Side-chain changes in a minibinder against a cyanophycin synthase-like domain

The target is a cyanophycin synthase-like N-terminal domain-containing protein from Eggerthellaceae, possibly just one domain of it. Its site combines strands available for backbone pairing, the face of a helix and an acidic loop.

Target sequence: MFPQRKLSESAKAPEAFRWACRIVGIEVRPDRMIAYVEVSDERFCFATPALIADLLPRFPNILSHTCVNERGETFMSVAANTSIPHVLEHLVIDEQARLDESTSKVVFVGKTAWSNRPERKACVQVSYADEHIARQALAVAQRELNDALLARVR

Starting 70-residue minibinder: QPPVIVSESDEGDDDEKVGDPDDSQRVLNRLAENFAAADMPENRREIRRLMIKYERRIARYLANPDAAQQ

Computed backbone of the complex, before any changes:
């Protein structure tokens, strides 16, 4: 009698959770950077209050971002149940704003849409002032969001 | 001065009448400041589009406040 089944189940869990949200391509235009985003599983498609609470220490300003077509005037009104690609957009913008100490760019604009909802593919578009800073912000935001999502399923 | 962020998510319900005209006016004022500060034509065009959307939303509420409460 060998309870080996229980041990093999935990081995599956690490493989199933290797990633949650990933940027699979970037297109750089003069006025926008477009991130092509994939979400690995339906459980990672939408935010929760707990996820947002986990992100706030690193991204404390996202709740005050202007966010239109929502129930209020800021991201706070939709953060707890918005799409994960939309969360990524706000993290990227917040990180760009934190990293960009230049006074030449004080306004950031972003837009997010599912490009293929059944396949969990999205487009995240953000304005940028400096391409290097924007690429760094994409990398940081993806890592922080992905880690936070994975932490919640373990 | 903190940076000003303007974001638009996937279209939810833009016919939504939740919230009052004062909140919509606050958003509109913020968008107008963002428009004045924006230096890139594409950013100004996108912010202007959003401003027009909110101006129409406010005008509709003011023209028929009883319907907006329903």
């Amino acid at each position: 009698m060998f309870p080996q089944r229980k041990l093999s189940e935990s081995a599956k869990a690490p493989e199933a959770f290797r990633w949650a949200c990933r940027i699979v391509g970037i297109e750089v235009r003069p006025d926008r950077m477009i991130a092509y985003v994939e979400v690995s599983d339906e459980r990672f498609c939408f935010a929760t209050p707990a996820l947002i609470a986990d992100l706030l220490p690193r991204f404390p300003n996202i709740l005050s971002h202007t966010c239109v077509n929502e129930r209020g005037e800021t991201f706070m009104s939709v953060a707890a149940n918005t799409s994960i690609p939309h969360v990524l957009e706000h993290l990227v913008i917040d990180e760009q704003a934190r990293l960009d100490e230049s006074t030449s760019k004080v306004v950031f604009v972003g837009k997010t849409a599912w490009s293929n909802r059944p396949e969990r593919k999205a487009c995240v578009q953000v304005s940028y002032a400096d391409e290097h800073i924007a690429r760094q912000a994409l990398a940081v935001a993806q890592r922080e969001l992905n880690d936070a999502l994975l932490a919640r399923v373990r | 001065q903190p940076p000003v962020i303007v974001s638009e998510s996937d279209e939810g319900d833009d016919d939504e009448k939740v919230g009052d005209p004062d909140d919509s006016q606050r958003v509109l004022n913020r968008l107008a400041e963002n428009f004045a500060a924006a230096d890139m034509p594409e950013n100004r065009r996108e912010i202007r589009r959003l401003m027009i959307k909110y101006e129409r939303r406010i005008a509709r509420y003011l023209a028929n406040p009883d319907a907006a409460q329903q």

The binder's strand, Ile5 to Glu8, pairs with target Thr66 and Val68 on one side and with target Phe108, Gly110 and Thr112 on the other. Its first helix lies against target Glu73 and Thr66, and its second covers target Val109 and Val68. All structures and binding changes here are computed, not measured: a model scores predicted interfaces. Each step changes the binder and is compared with the reference, the best design up to that point.

Step 1. Y54K, in the second helix, scores below the starting design. Tyr54 rests against target Val68, and lysine probably covers that hydrophobic side chain less well than a ring does. The lysine cannot be placed reliably, so this reading is tentative.

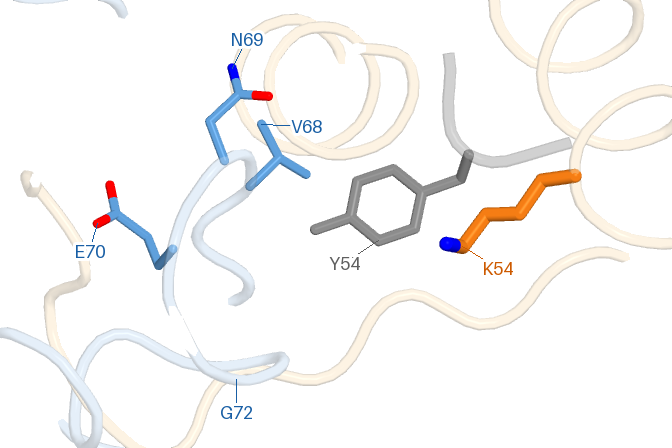
Y54K overlaid on the reference pose near target Val68, Asn69, Glu70 and Gly72, with the old side chain gray, the new one orange and target residues blue. These views use one predicted model apiece and draw its polar contacts as dashes; the text counts only contacts that most of the models share.

Step 2. With R26Y, in the first helix, computed binding goes down. Arg26 lies against target Glu73, a natural neighbor for a positive charge. The rigid tyrosine ring may fit poorly there, although its position is uncertain.

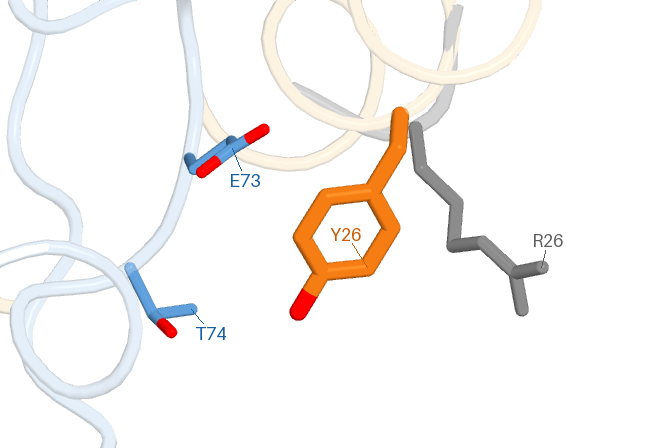
R26Y beside target Glu73 and Thr74.

Step 3. D10H, in the loop after the strand, leaves predicted binding essentially unchanged. Asp10 makes a backbone hydrogen bond with target Thr112, whereas histidine only grazes target Trp114. This end of the pairing appears dispensable, and the starting design remains the reference.

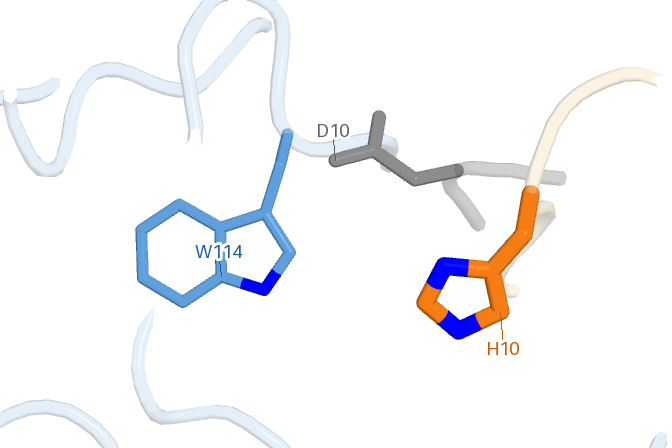
D10H near target Trp114, with the old binder overlaid on the new pose.

Step 4. R26L ranks level with the reference and is not kept. It removes the positive charge beside target Glu73, and the leucine has no dependable placement. Since leucine is tolerated, tyrosine's penalty probably owes more to size or shape than to lost charge.

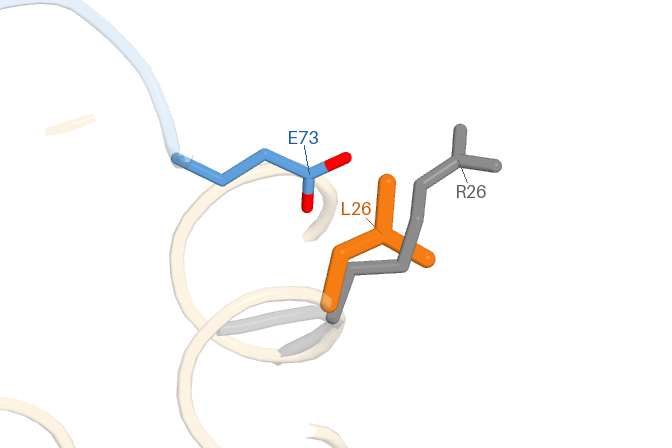
R26L overlaid on the reference pose beside target Glu73.

Step 5. I5A, in the strand, scores far above the reference and replaces it. Ile5 contacts target His65, Ile93 and Phe108; alanine gives up Phe108 but keeps the others, along with the backbone pairing to target Thr66. Binder Val4 now meets target Ala97, binder Val6 meets target Thr66, and binder Arg30 takes over from Arg26 against target Glu73. The likely explanation is that isoleucine crowds this spot, and a methyl group lets the whole strand settle.

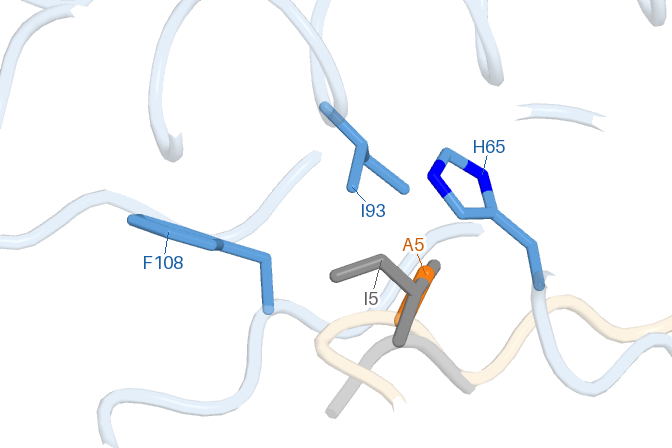
I5A among target His65, Ile93 and Phe108.

Step 6. R26E, made on the I5A design, is a poorer predicted binder. Arg26 now only brushes target Glu73, so little contact is at stake. Glutamate, however, brings a negative charge close to that carboxylate, and repulsion plausibly accounts for the loss.

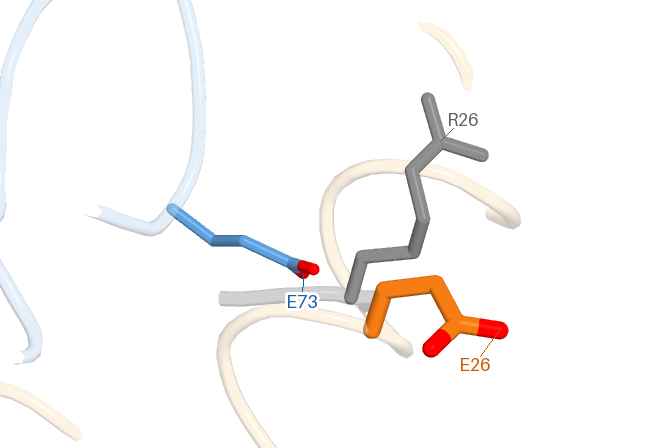
R26E next to target Glu73.

Step 7. Predicted binding is sharply reduced by A38L, in the loop between the helices. Ala38 sits against target Val107, where there may be room for little more than a methyl group. The leucine's position is too uncertain to confirm crowding.

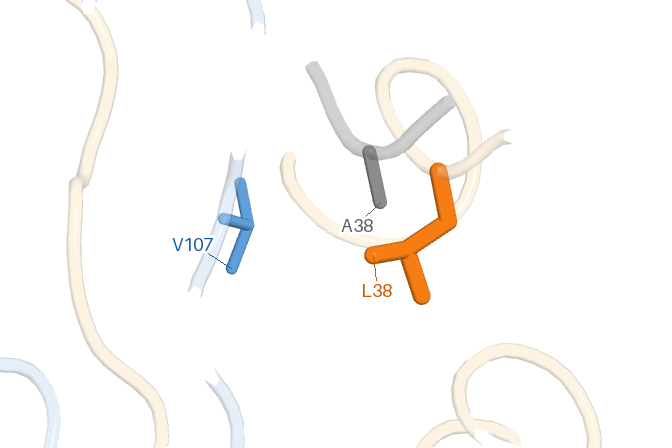
A38L beside target Val107.

Step 8. With D23H, in the first helix, computed binding goes up, and the change is carried forward. Asp23 has no lasting target contact, while histidine hydrogen-bonds to the backbone of target Asn69 and Gly72 and leans on Glu70 and Gly72. Binder Arg26 gains a salt bridge to target Glu73, and binder Val27 reaches target Val68. Both the added contact and the removal of a negative charge near this acidic loop could contribute.

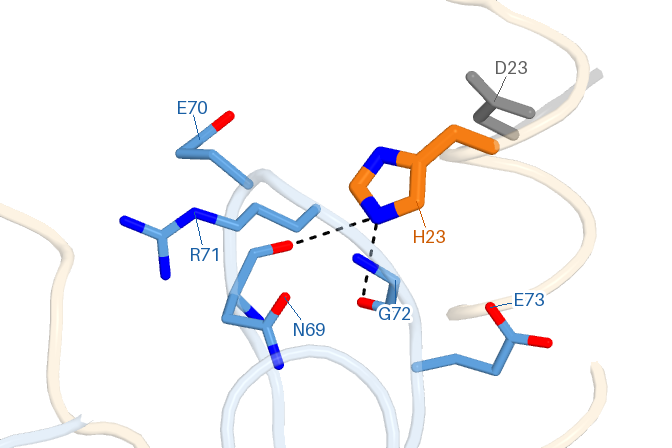
D23H at the target loop from Asn69 to Glu73.

Step 9. N43Y/I47W, both in the second helix, ranks far worse than the I5A/D23H reference. Tyrosine stays against target Val109 but loses Asn43's hydrogen bonds to target Arg32 and the Val107 backbone. Tryptophan loses Ile47's contact with target Val109. Although binder Leu50 gains contact with target Val68, the strand loses backbone bonds to target Phe108 and Thr66. The added bulk may lever the binder out of place, but neither change can be blamed individually.

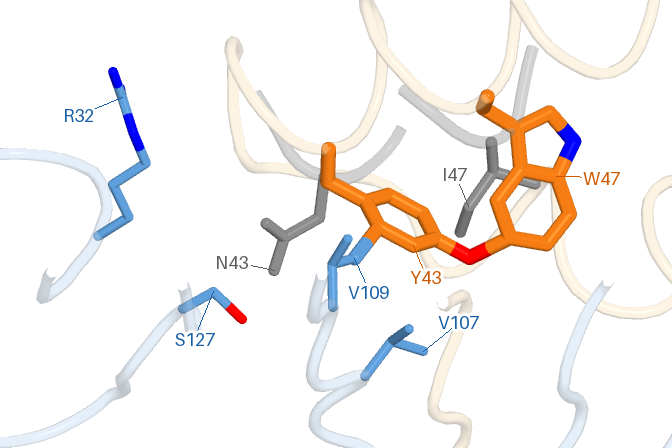
N43Y/I47W with target Arg32, Val107, Val109 and Ser127.

Step 10. E11K, in the loop after the strand, scores about the same as the reference, which stands. Glu11 only skims target Glu70, and lysine finds no steady partner. The position seems too loosely engaged for a charge reversal to matter.

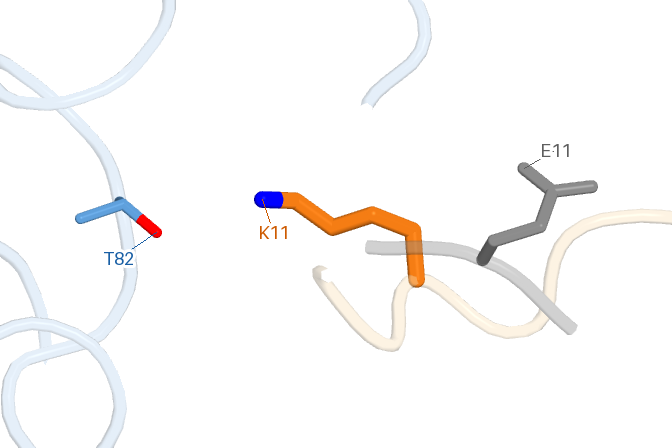
E11K and target Thr82, with the old binder overlaid on the new pose.

Step 11. V27N/M40R is a poorer predicted binder. In the first helix, asparagine stays against target Glu73 and bonds to the Gly72 backbone, but gives up Val27's hydrophobic contact with target Val68. Binder His23 also loses its own bond to target Gly72. Between the helices, Met40 and Arg40 alike make only glancing contact around target Tyr128. The contacts point toward position 27, though the changes are not separated.

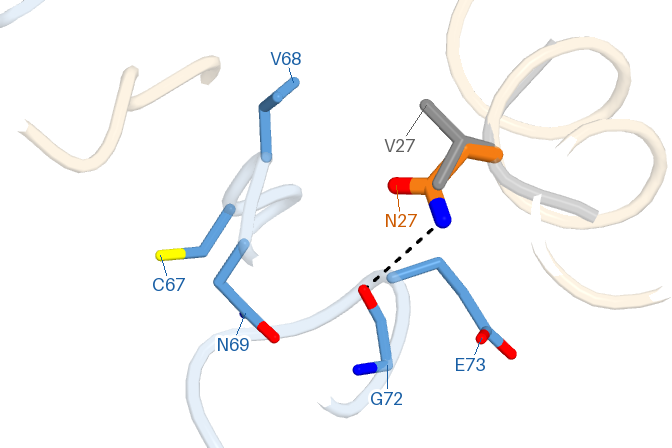
V27N near target Val68, Gly72 and Glu73.

Step 12. Computed binding holds steady with P2Q/E42N, and neither change is kept. Position 2, in the N-terminal tail, stays clear of the target. In the second helix, Asn42 keeps Glu42's contact with target Asp31 without the like charge, while binder Asn43 switches its hydrogen bond from target Arg32 to Ser127. Any relief of repulsion may be small or offset by such shifts.

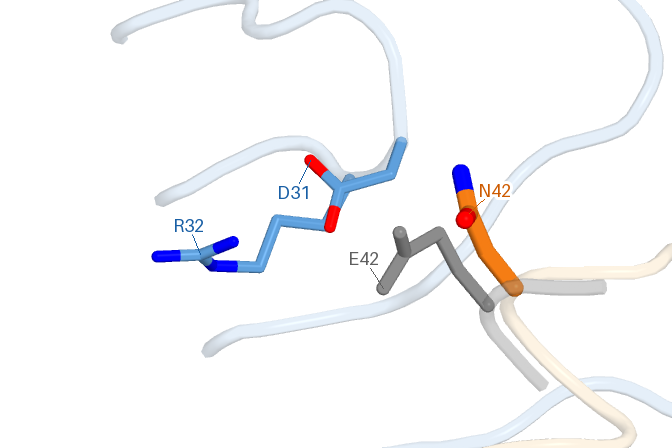
E42N beside target Asp31 and Arg32.

Step 13. R26L, made on the I5A/D23H design, scores below the reference. Here Arg26 forms a salt bridge with target Glu73, which leucine scarcely reaches. That bridge is absent from the starting design, which probably explains why the same change is neutral in step 4.

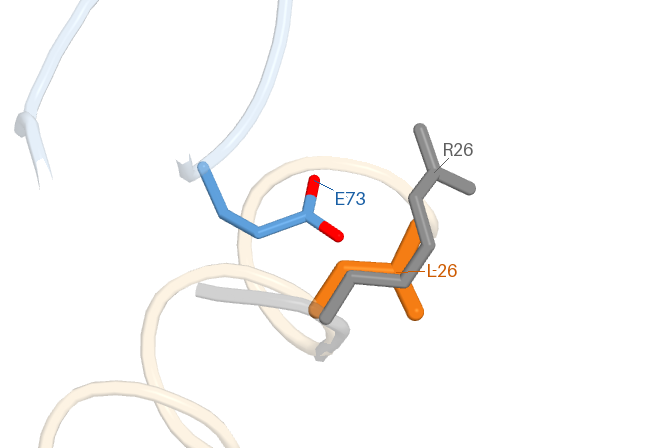
R26L beside target Glu73.

Step 14. V27M leaves predicted binding about unchanged, so the reference stays. Like valine, methionine contacts target Val68 and Glu73, and it appears to do the same nonpolar job. Elsewhere, binder Glu8 and Asp10 gain backbone bonds to target Thr112, while Glu8 loses its salt bridge to target Lys111 and binder Leu31 leaves target Val68.

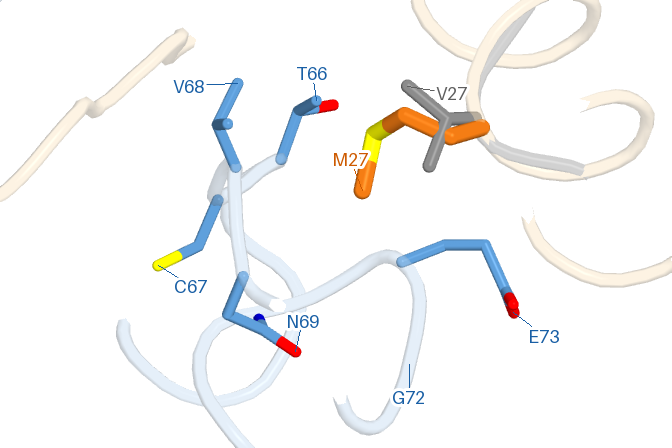
V27M near target Thr66, Val68 and Glu73.

Step 15. P3I/S7I ranks alongside the reference and is not retained. Position 3, in the tail, has no steady contact either way. In the strand, Ser7 pairs with target Thr66 and Val68 and hydrogen-bonds to target His86, Glu89 and His90. Isoleucine makes only light contact, and neighboring backbone bonds are lost too. The contacts do not explain why this costs so little.

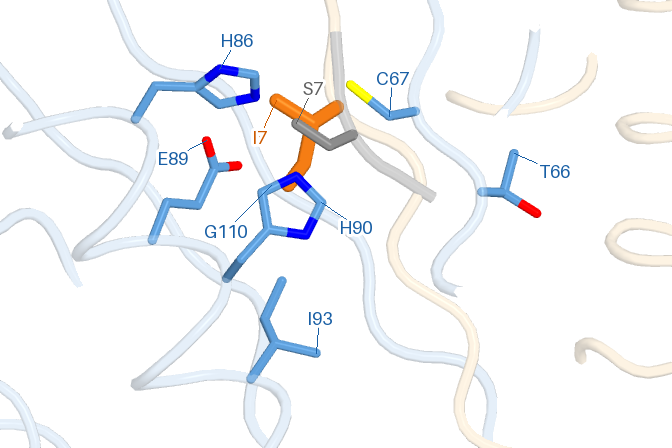
S7I among target Thr66, His86, Glu89 and His90.

Step 16. With A37Q/L50F, computed binding goes down. At the end of the first helix, Ala37 grazes target Lys105 and Val107, and glutamine grazes only Val107. In the second helix, phenylalanine meets target Val68 more fully than Leu50 does, but binder Val27 loses its contact there. The ring may be competing for space, although either change could be responsible.

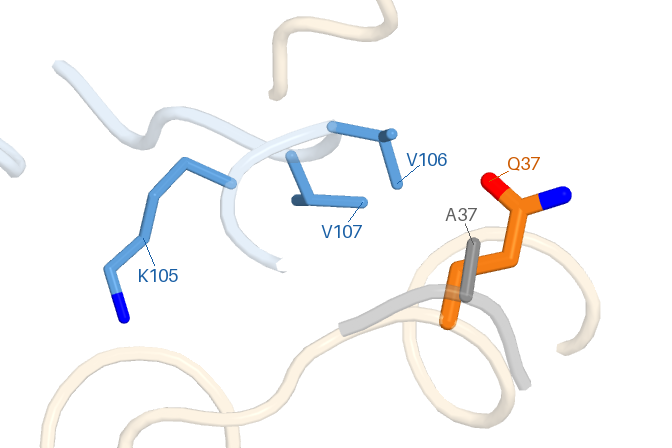
A37Q beside target Lys105, Val106 and Val107.

Step 17. R30K, in the first helix, scores on a par with the reference, so arginine stays. Arg30 hydrogen-bonds to target Thr66 and the Ser64 backbone. Lysine loses those bonds but lies against target Thr66 and Glu73, suggesting that a long, positive side chain is sufficient.

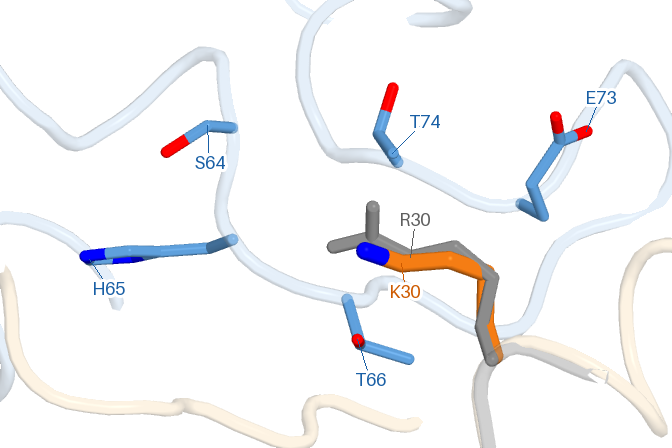
R30K with target Ser64, Thr66, Glu73 and Thr74.

Step 18. D13L/V27M is a better predicted binder and becomes the reference. Asp13, in the loop after the strand, has no steady partner, whereas leucine lies across target Val68, Asn69 and Glu70. Met27 keeps valine's contacts. The backbone of binder Asp14 now bonds to target Glu70 and binder Arg30 bridges to target Glu73, while binder Lys17 loses its salt bridge to target Glu70. Since V27M alone is neutral in step 14, D13L probably supplies the gain, perhaps with methionine's help, by trading an acid for nonpolar contact with the acidic loop.

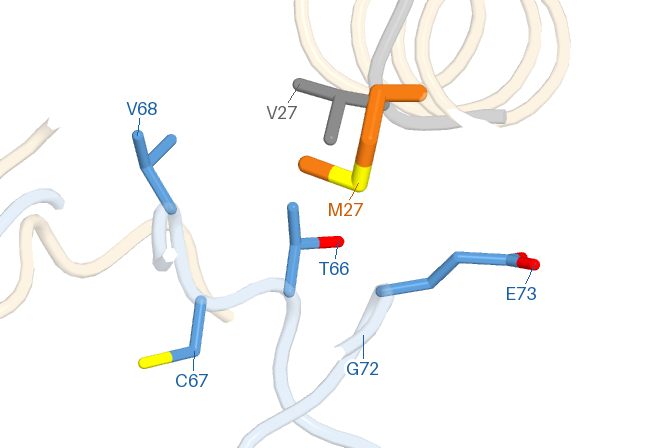
V27M among target Thr66, Cys67, Val68, Gly72 and Glu73.

Step 19. Predicted binding is effectively unchanged by E8Q/H23L, which is not adopted. In the strand, Gln8 keeps the backbone bond to target Gly110, adds one to Thr112 and contacts Lys111. His23 by now simply rests against target Gly72 and Glu73, and leucine retains the Gly72 contact. Unless the changes offset each other, position 23 may depend more on being rid of aspartate than on having histidine.

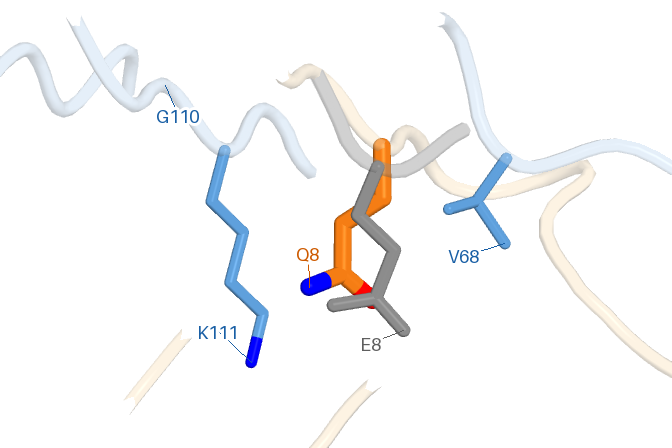
E8Q near target Val68, Gly110 and Lys111.

The best design overall is that of step 18, carrying I5A/D13L/D23H/V27M. It ranks far better than the start, and its interface is predicted with confidence.

Final sequence: QPPVAVSESDEGLDDEKVGDPDHSQRMLNRLAENFAAADMPENRREIRRLMIKYERRIARYLANPDAAQQ

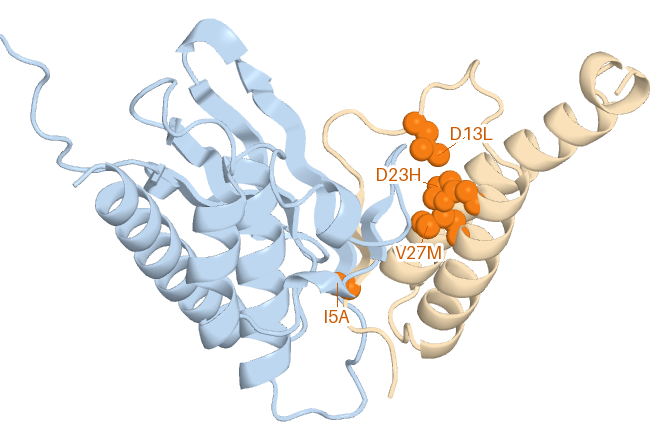
The final complex, with the target pale blue, the binder pale orange and side chains that differ from the start as orange spheres.

For this target, the predictions favor a binder whose residues 4 to 8 pair with the target's backbone, with a small side chain at position 5 facing target His65 and Ile93. Along the target's acidic loop, they favor Leu13 and His23 over aspartates, a nonpolar valine or methionine at 27, arginine at 26 once it can bridge to target Glu73, and arginine or lysine at 30. In the binder's second helix, they favor keeping Asn43 to bond with target Arg32, Ile47 against target Val109, and Tyr54 over target Val68.

The changes to avoid, as modelled, are glutamate or tyrosine at binder position 26, leucine in place of the small Ala38, lysine at 54, and large aromatics at 43 and 47 together. V27N/M40R and A37Q/L50F are also disfavored as pairs.